The target was endolytic murein transglycosylase from Porphyromonas.

Target sequence: MTSYNMDGDAPVSLYVYPGDDWGTVASKLGETTSVRHKRDLALVGSLGDAPCAGHYRVRPDETTLGLYRMVSRGLQAPVRITFTTTREVGQLWRRLSDQLMCDSTDIASAMTDRALLDSLDIQDSTLAFHLIPNTYEVYWTDSARSVVRRLARESRAFWSEERLAKASALEMTPMEVTTLASIINEESAKRDEYPVIAGLYLNRLKRGIPLQSDPTVLFAIGDRSIRRVLHKHLEVESPYNTYLYKGLPPGPIRIPSADAIDAVLSPTKHGYIYMCAKEDFSGYHNFAASYSEHMRNARAYATALNERNIH

Starting minibinder sequence: MKDLTMEELLRLSDEEFEKNLDILAEIHDEHMEEEERNGDEEMKDALFRLIRRVDRAFQERYFRI

Modelled complex:
Amino acid sequence: MTSYNMDGDAPVSLYVYPGDDWGTVASKLGETTSVRHKRDLALVGSLGDAPCAGHYRVRPDETTLGLYRMVSRGLQAPVRITFTTTREVGQLWRRLSDQLMCDSTDIASAMTDRALLDSLDIQDSTLAFHLIPNTYEVYWTDSARSVVRRLARESRAFWSEERLAKASALEMTPMEVTTLASIINEESAKRDEYPVIAGLYLNRLKRGIPLQSDPTVLFAIGDRSIRRVLHKHLEVESPYNTYLYKGLPPGPIRIPSADAIDAVLSPTKHGYIYMCAKEDFSGYHNFAASYSEHMRNARAYATALNERNIH
Amino acid sequence: MKDLTMEELLRLSDEEFEKNLDILAEIHDEHMEEEERNGDEEMKDALFRLIRRVDRAFQERYFRI
Repeated sequence: MTSYNMDGDAPVSLYVYPGDDWGTVASKLGETTSVRHKRDLALVGSLGDAPCAGHYRVRPDETTLGLYRMVSRGLQAPVRITFTTTREVGQLWRRLSDQLMCDSTDIASAMTDRALLDSLDIQDSTLAFHLIPNTYEVYWTDSARSVVRRLARESRAFWSEERLAKASALEMTPMEVTTLASIINEESAKRDEYPVIAGLYLNRLKRGIPLQSDPTVLFAIGDRSIRRVLHKHLEVESPYNTYLYKGLPPGPIRIPSADAIDAVLSPTKHGYIYMCAKEDFSGYHNFAASYSEHMRNARAYATALNERNIH
Repeated sequence: MKDLTMEELLRLSDEEFEKNLDILAEIHDEHMEEEERNGDEEMKDALFRLIRRVDRAFQERYFRI
């Protein structure tokens, strides 16, 4: 079998579905790049083994015989699946399915399969703890159940001996660390600020001060249309409402980022217990150890806000 | 200010609110210092209930909704 050349400079991705024949494979390669021996692939394929479903990386210098061997033997290249910190599991299922052969219904079914979750020691109320945002290499054809098992395994590996020792030194369980990290992710988008915010909340916990976190109230209400927490909202009766109950909520309020988890595990030491948005609208915060200083910071923010509204 | 309802706090003039806020903040910090030395959980709980109302009143007066 002679060489199978493509016009492009770089490898291309080829996605073969169950039931695709060699004509379909050749057509898909023609859609992404020019192929000189498209007819040779269809001919060789029709006389031999069928294509295997999979994701393949096809190099520009790949021969017709090499391509046939790769695809007929199912020698897949992995795909990278990525998810980030999120509030909405439905968007997560769609995000994962966009990167895999299985669909979002398959993923949702696997993530709610009681027998599967029980075998992995995952409870519905703690699902967020077992989902660590990252980029993972899997095969495109991996089943939804295989992906769930993989994510559970990655969560256990994430909680390395080192991370477990850090949590133990804080007298916190991994669940408690993850819960606090979820609050931090709601308070700030600035990753380099996470350790300072973690230290602030740890100071409140240590001193028996309620966390008084607005994101926990929003979570308790469950109404995404609320843009700002008002006094009337602070009375919602829920174990998640950190204005009503001291300590951490019962579990995470979102799937937290690994950066936020690690910030809780390695917090900045300080005496701060108050924070408010910086007056420069950077998304960063001013921190304070006293209410007097906190109110000076809050006034600076309010003044800056009013100056922008005068126009 | 410490005895005012949320409605009463919102009805204060800006001048009245700011004057009383300065006094309250100093009183709050003094009580927090005393609470830490004495370990009085009831006083600490009362202090953080008070600033809950005051912070919300401040935000409703001065922040965009």

All complex structures, and all effects on binding inferred from them, were computed rather than measured.

## Trial 1: M6Y

Binder M6, in the first helix, lay against target H231. Replacing it with tyrosine improved predicted binding, and this design became the incumbent. Y6 kept the same partner, and its aromatic ring may have fitted the histidine better than a flexible methionine did. The gain came despite a few lost contacts elsewhere, including that of binder Y62 with target A302.

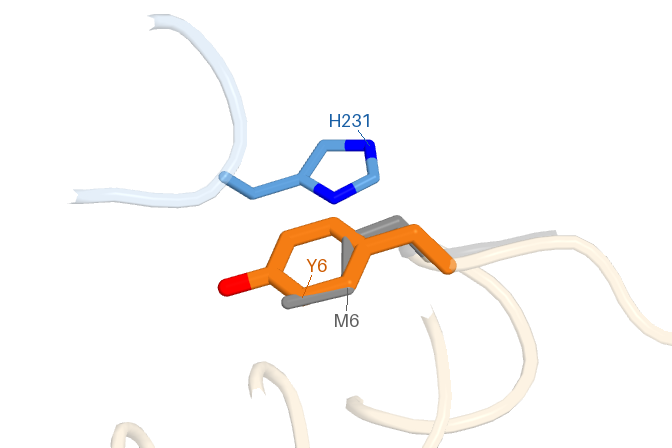
M6Y beside target H231, with the old side chain in gray, the new one in orange and the target in blue. These views use one predicted model apiece and draw its polar contacts as dashes; the discussion ignores those that don't recur across predictions.

## Trial 2: E41D/F58L

In the binder's third helix, E41 formed a salt bridge with target K246, while F58 covered target M295, A298, R299 and A302. Predicted binding was reduced, and the pair was discarded. D41 only grazed K246, and L58 retained just A298. Both side chains probably lacked the necessary reach, although their effects were not separated.

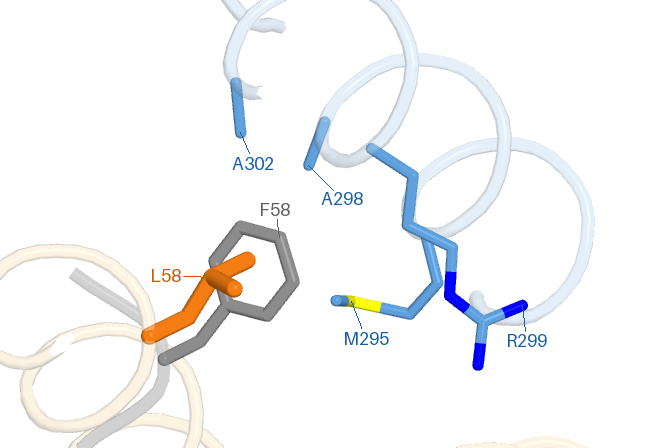
F58L with target M295, A298, R299 and A302.

## Trial 3: Y6F/R56L

Binder Y6 rested on target H231. R56, in the third helix, formed a salt bridge with target D214, hydrogen-bonded to Y243 and the V229 backbone, and touched H231 and L234. The combination was predicted to weaken binding and was dropped. F6 still met H231, whereas L56 kept only its contacts with H231 and L234. Loss of the arginine's polar network was a plausible cause, but the missing tyrosine hydroxyl could also have mattered.

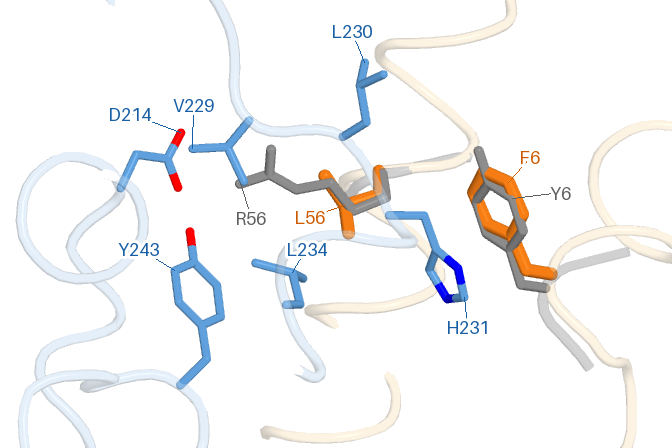
Y6F/R56L with target D214, V229, L230, H231, L234 and Y243.

## Trial 4: F48L

Binder F48, in the third helix, contacted target I209 and made a backbone hydrogen bond to Q212. With leucine there, predicted binding was essentially unchanged, so the incumbent stood. L48 preserved the I209 contact but not the hydrogen bond, while binder I51 gained a contact with target Y274. A smaller hydrophobic group appeared sufficient.

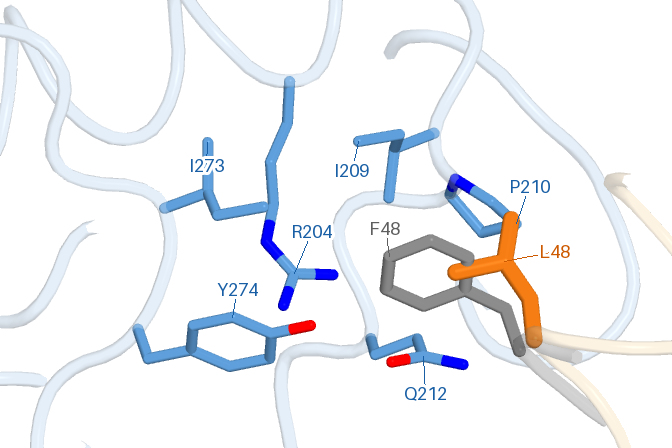
F48L with target R204, I209, P210, Q212, I273 and Y274.

## Trial 5: D55I

From the third helix, binder D55 hydrogen-bonded to target Y291. Isoleucine sharply reduced predicted binding and was rejected. I55 touched target Y274, Y291 and H294 but could not accept a hydrogen bond. Binder D22 also lost its salt bridge to target R299, and binder D29 its backbone bond to Y291. The added nonpolar contact evidently did not make up for these polar losses.

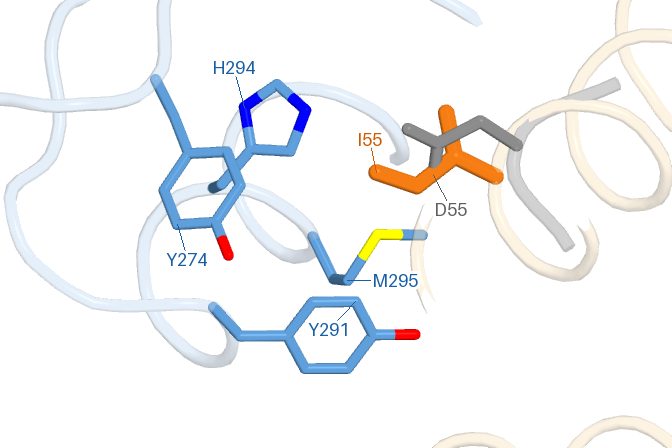
D55I with target Y274, Y291, H294 and M295.

## Trial 6: M32E/F48Y

Binder M32, in the second helix, and F48 both leaned on target I209, with F48 also bonded to Q212 through the backbone. These replacements reduced predicted binding and were not kept. E32 exchanged I209 for a salt bridge with target R207, and Y48 held I209 without the Q212 bond. Binder D22 and D29 suffered the same losses as in trial 5. Poorer hydrophobic cover of I209 may have contributed, but neither replacement was tested alone.

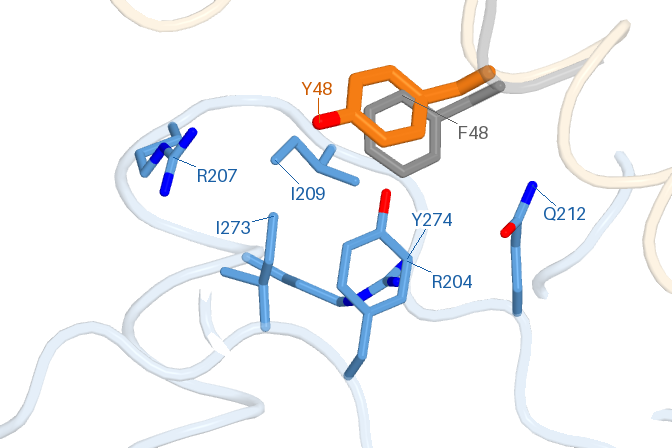
F48Y with target R204, R207, I209, Q212, I273 and Y274.

## Trial 7: E36I

Binder E36, in the second helix, had no persistent target partner. Isoleucine left predicted binding about the same and was not adopted. I36 reached target R207, but a nonpolar contact with this charged, probably exposed side chain seemed to offer little.

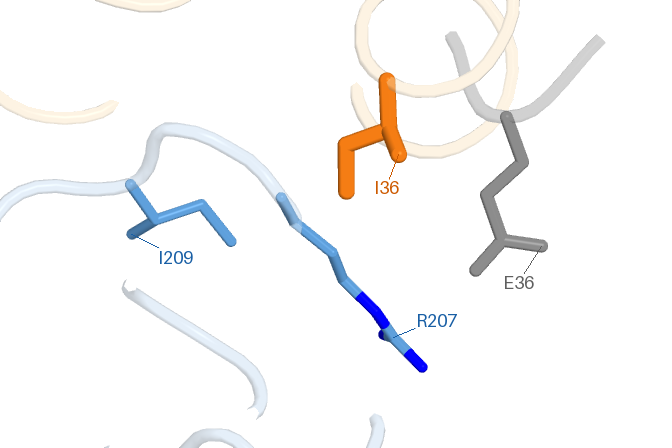
E36I with target R207 and I209.

## Trial 8: D55Y

Tyrosine took the place of binder D55, the hydrogen-bond partner of target Y291. It was predicted to weaken binding greatly, and the aspartate stayed. Y55 lay against target H294, M295 and A298, without the bond to Y291. Together with D55I, this suggested that the site needed a compact hydrogen-bond acceptor more than extra contact area.

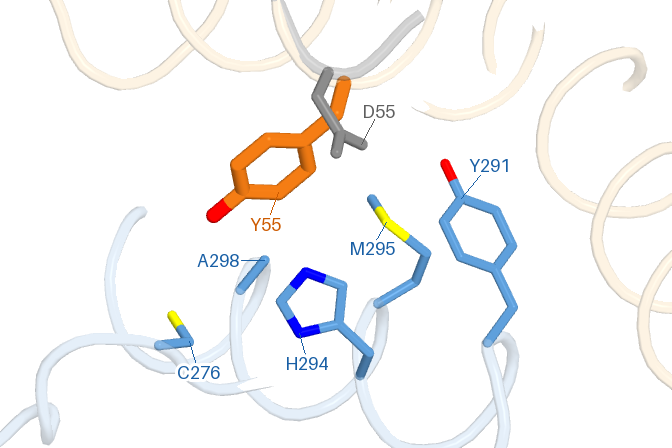
D55Y with target C276, Y291, H294, M295 and A298.

## Trial 9: A25S

Binder A25, in the second helix, sat against target Y291 and S292. Predicted binding was little changed by serine, which was not retained. S25 touched only S292, and its hydroxyl found no hydrogen-bond partner on the target, perhaps explaining the lack of benefit.

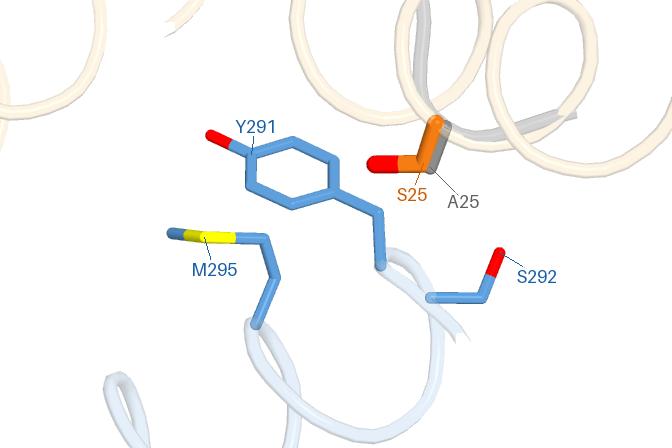
A25S with target Y291, S292 and M295.

## Trial 10: L21F

Binder L21, also in the second helix, contacted target M295. Phenylalanine reduced predicted binding and was set aside. F21 reached both M295 and R299, but binder F58 lost its own contact with M295. The larger ring may have crowded a neighbour already well placed on this target helix.

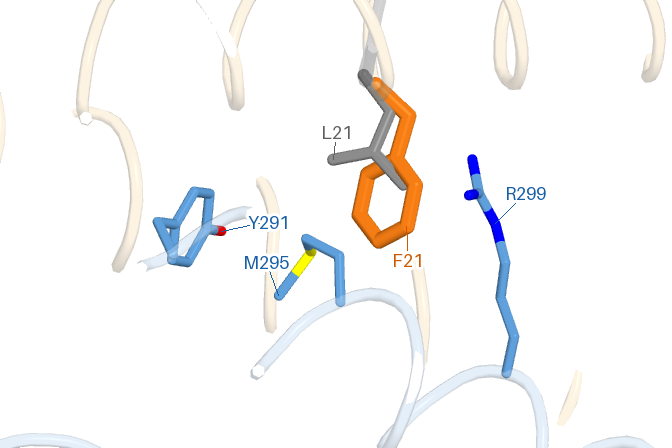
L21F with target Y291, M295 and R299.

## Trial 11: A25P/F63Y

Binder A25 adjoined target Y291 and S292, and F63, in the C-terminal loop, lay across target Y301, A302 and L305. Predicted binding was effectively unchanged, and the incumbent remained. P25 added an M295 contact and a backbone hydrogen bond to S292, while Y63 kept the phenylalanine's partners. Proline's usual cost within a helix may have offset its new contacts.

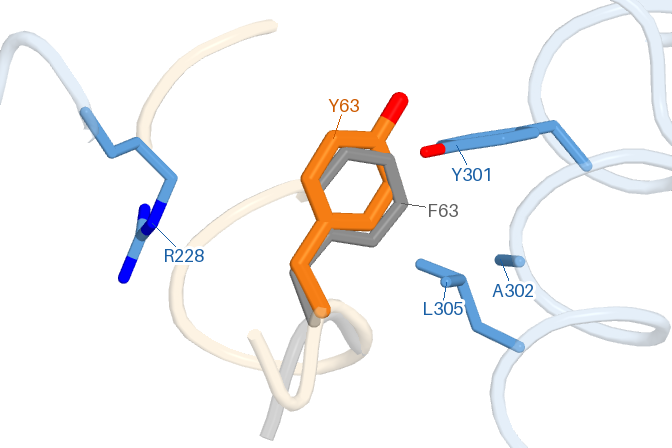
F63Y with target R228, Y301, A302 and L305.

## Trial 12: L24A/F63N

Binder L24, in the second helix, touched target Y291, while F63 covered target Y301, A302 and L305. The pair had no appreciable effect on predicted binding and was not carried forward. A24 made no lasting contact, and N63 merely brushed target R228 and H311. Neither large side chain appeared essential, although gains elsewhere, such as binder F48 meeting target P210, may have compensated.

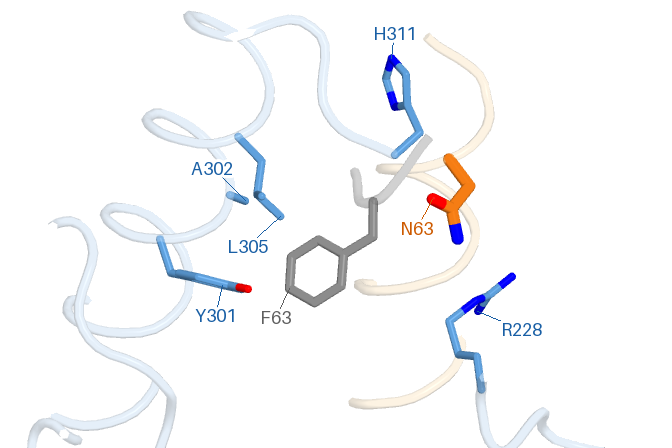
F63N with target R228, Y301, A302, L305 and H311.

## Trial 13: Y6L

Binder Y6, the partner of target H231, was replaced with leucine. Predicted binding was reduced, so tyrosine was retained. L6 still touched H231, and the contacts alone did not clearly explain the difference. Since methionine had also fared worse than tyrosine, a flat ring or its hydroxyl probably suited this histidine better than a nonaromatic chain.

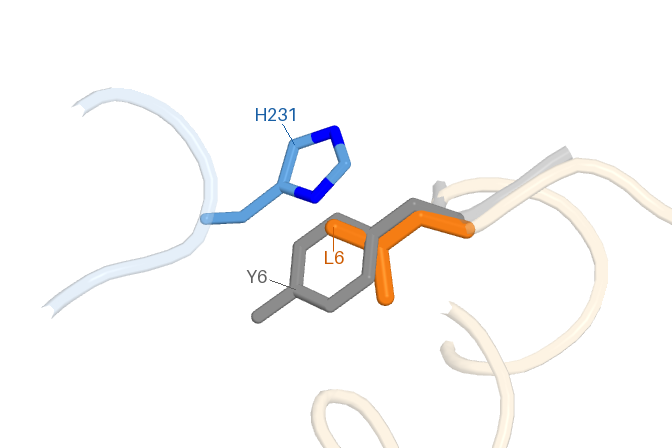
Y6L beside target H231.

## Trial 14: R53D/F63V

In the incumbent, binder R53 of the third helix made only marginal contact with target H231, and F63 rested on target Y301, A302 and L305. Together the replacements were predicted to strengthen binding, giving a new incumbent. D53 hydrogen-bonded to H231, while V63 kept Y301 and A302 but released L305. A carboxylate is a natural partner for histidine, and position 63 had seemed tolerant, so D53 was a plausible source of the gain. No variant isolated it, however.

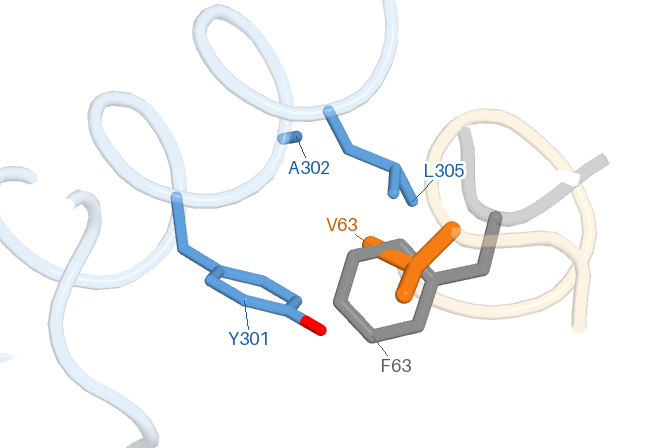
F63V with target Y301, A302 and L305.

## Trial 15: R64Y

Binder R64, in the C-terminal loop, skimmed target R228 and L305. Tyrosine left predicted binding largely unchanged and was not kept. Y64 settled against R228, while binder V63 lost target Y301, suggesting that the loop had simply traded contacts.

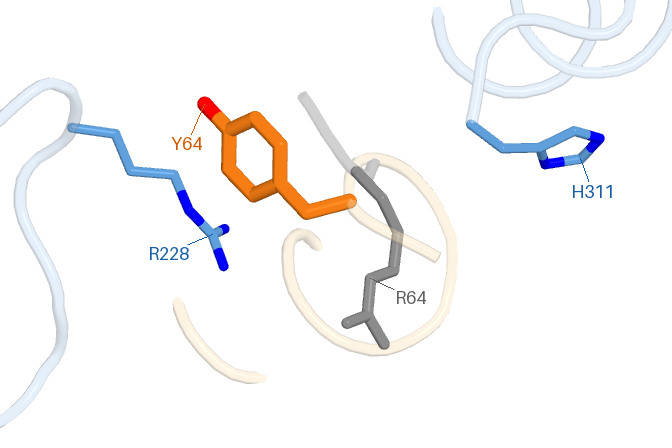
R64Y with target R228 and H311.

## Trial 16: E36Q/R64A

Binder E36 lacked a stable partner, and R64 only lightly touched target R228 and L305. Predicted binding was again about the same, leaving the incumbent in place. Q36 remained unengaged, A64 formed a backbone hydrogen bond to R228, and binder V63 lost target Y301. Both positions appeared peripheral.

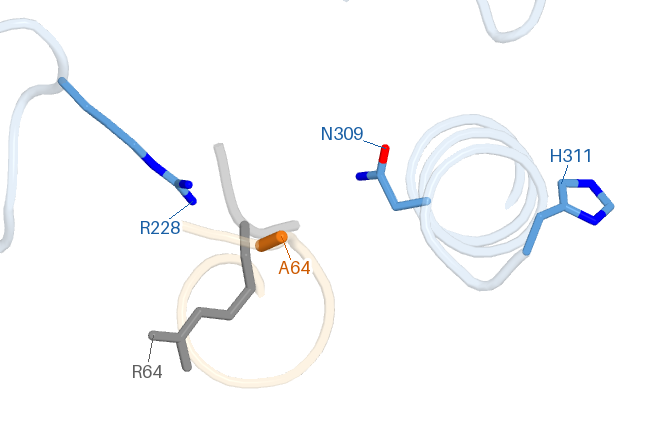
E36Q/R64A at position 64, with target R228, N309 and H311.

## Final design and the target's preferences

The best design, from trial 14, carried M6Y/R53D/F63V. Its predicted binding was greatly improved over the start, and its interface was modelled with confidence.

Final sequence: MKDLTYEELLRLSDEEFEKNLDILAEIHDEHMEEEERNGDEEMKDALFRLIRDVDRAFQERYVRI

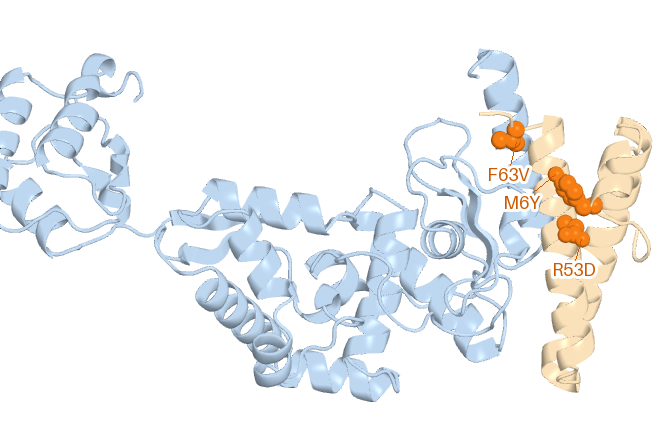
The final complex, with the target in pale blue, the binder in pale orange and side chains differing from the start as orange spheres.

The predictions favored tyrosine at binder position 6 against target H231, with D53, introduced alongside V63, bonding to the same histidine. They most strongly favored keeping D55 as a compact acceptor for target Y291. Paired trials also supported a long cationic R56 for target D214, V229 and Y243, an aromatic F58 along target M295 to A302, and E41 reaching target K246. Leucine suited position 21, and phenylalanine or leucine served at 48 against target I209.

The final model also retained binder H28 and D29 bonding to target Y274, Y291 and S292, and salt bridges from binder E18 and D22 to target R299 and from D45 to K246, though these positions were never varied. Binder positions 24, 25, 36, 63 and 64 appeared tolerant. The predictions argued against bulky replacements at 21 and 55, leucine at 6, and giving up polar anchors for additional nonpolar contact.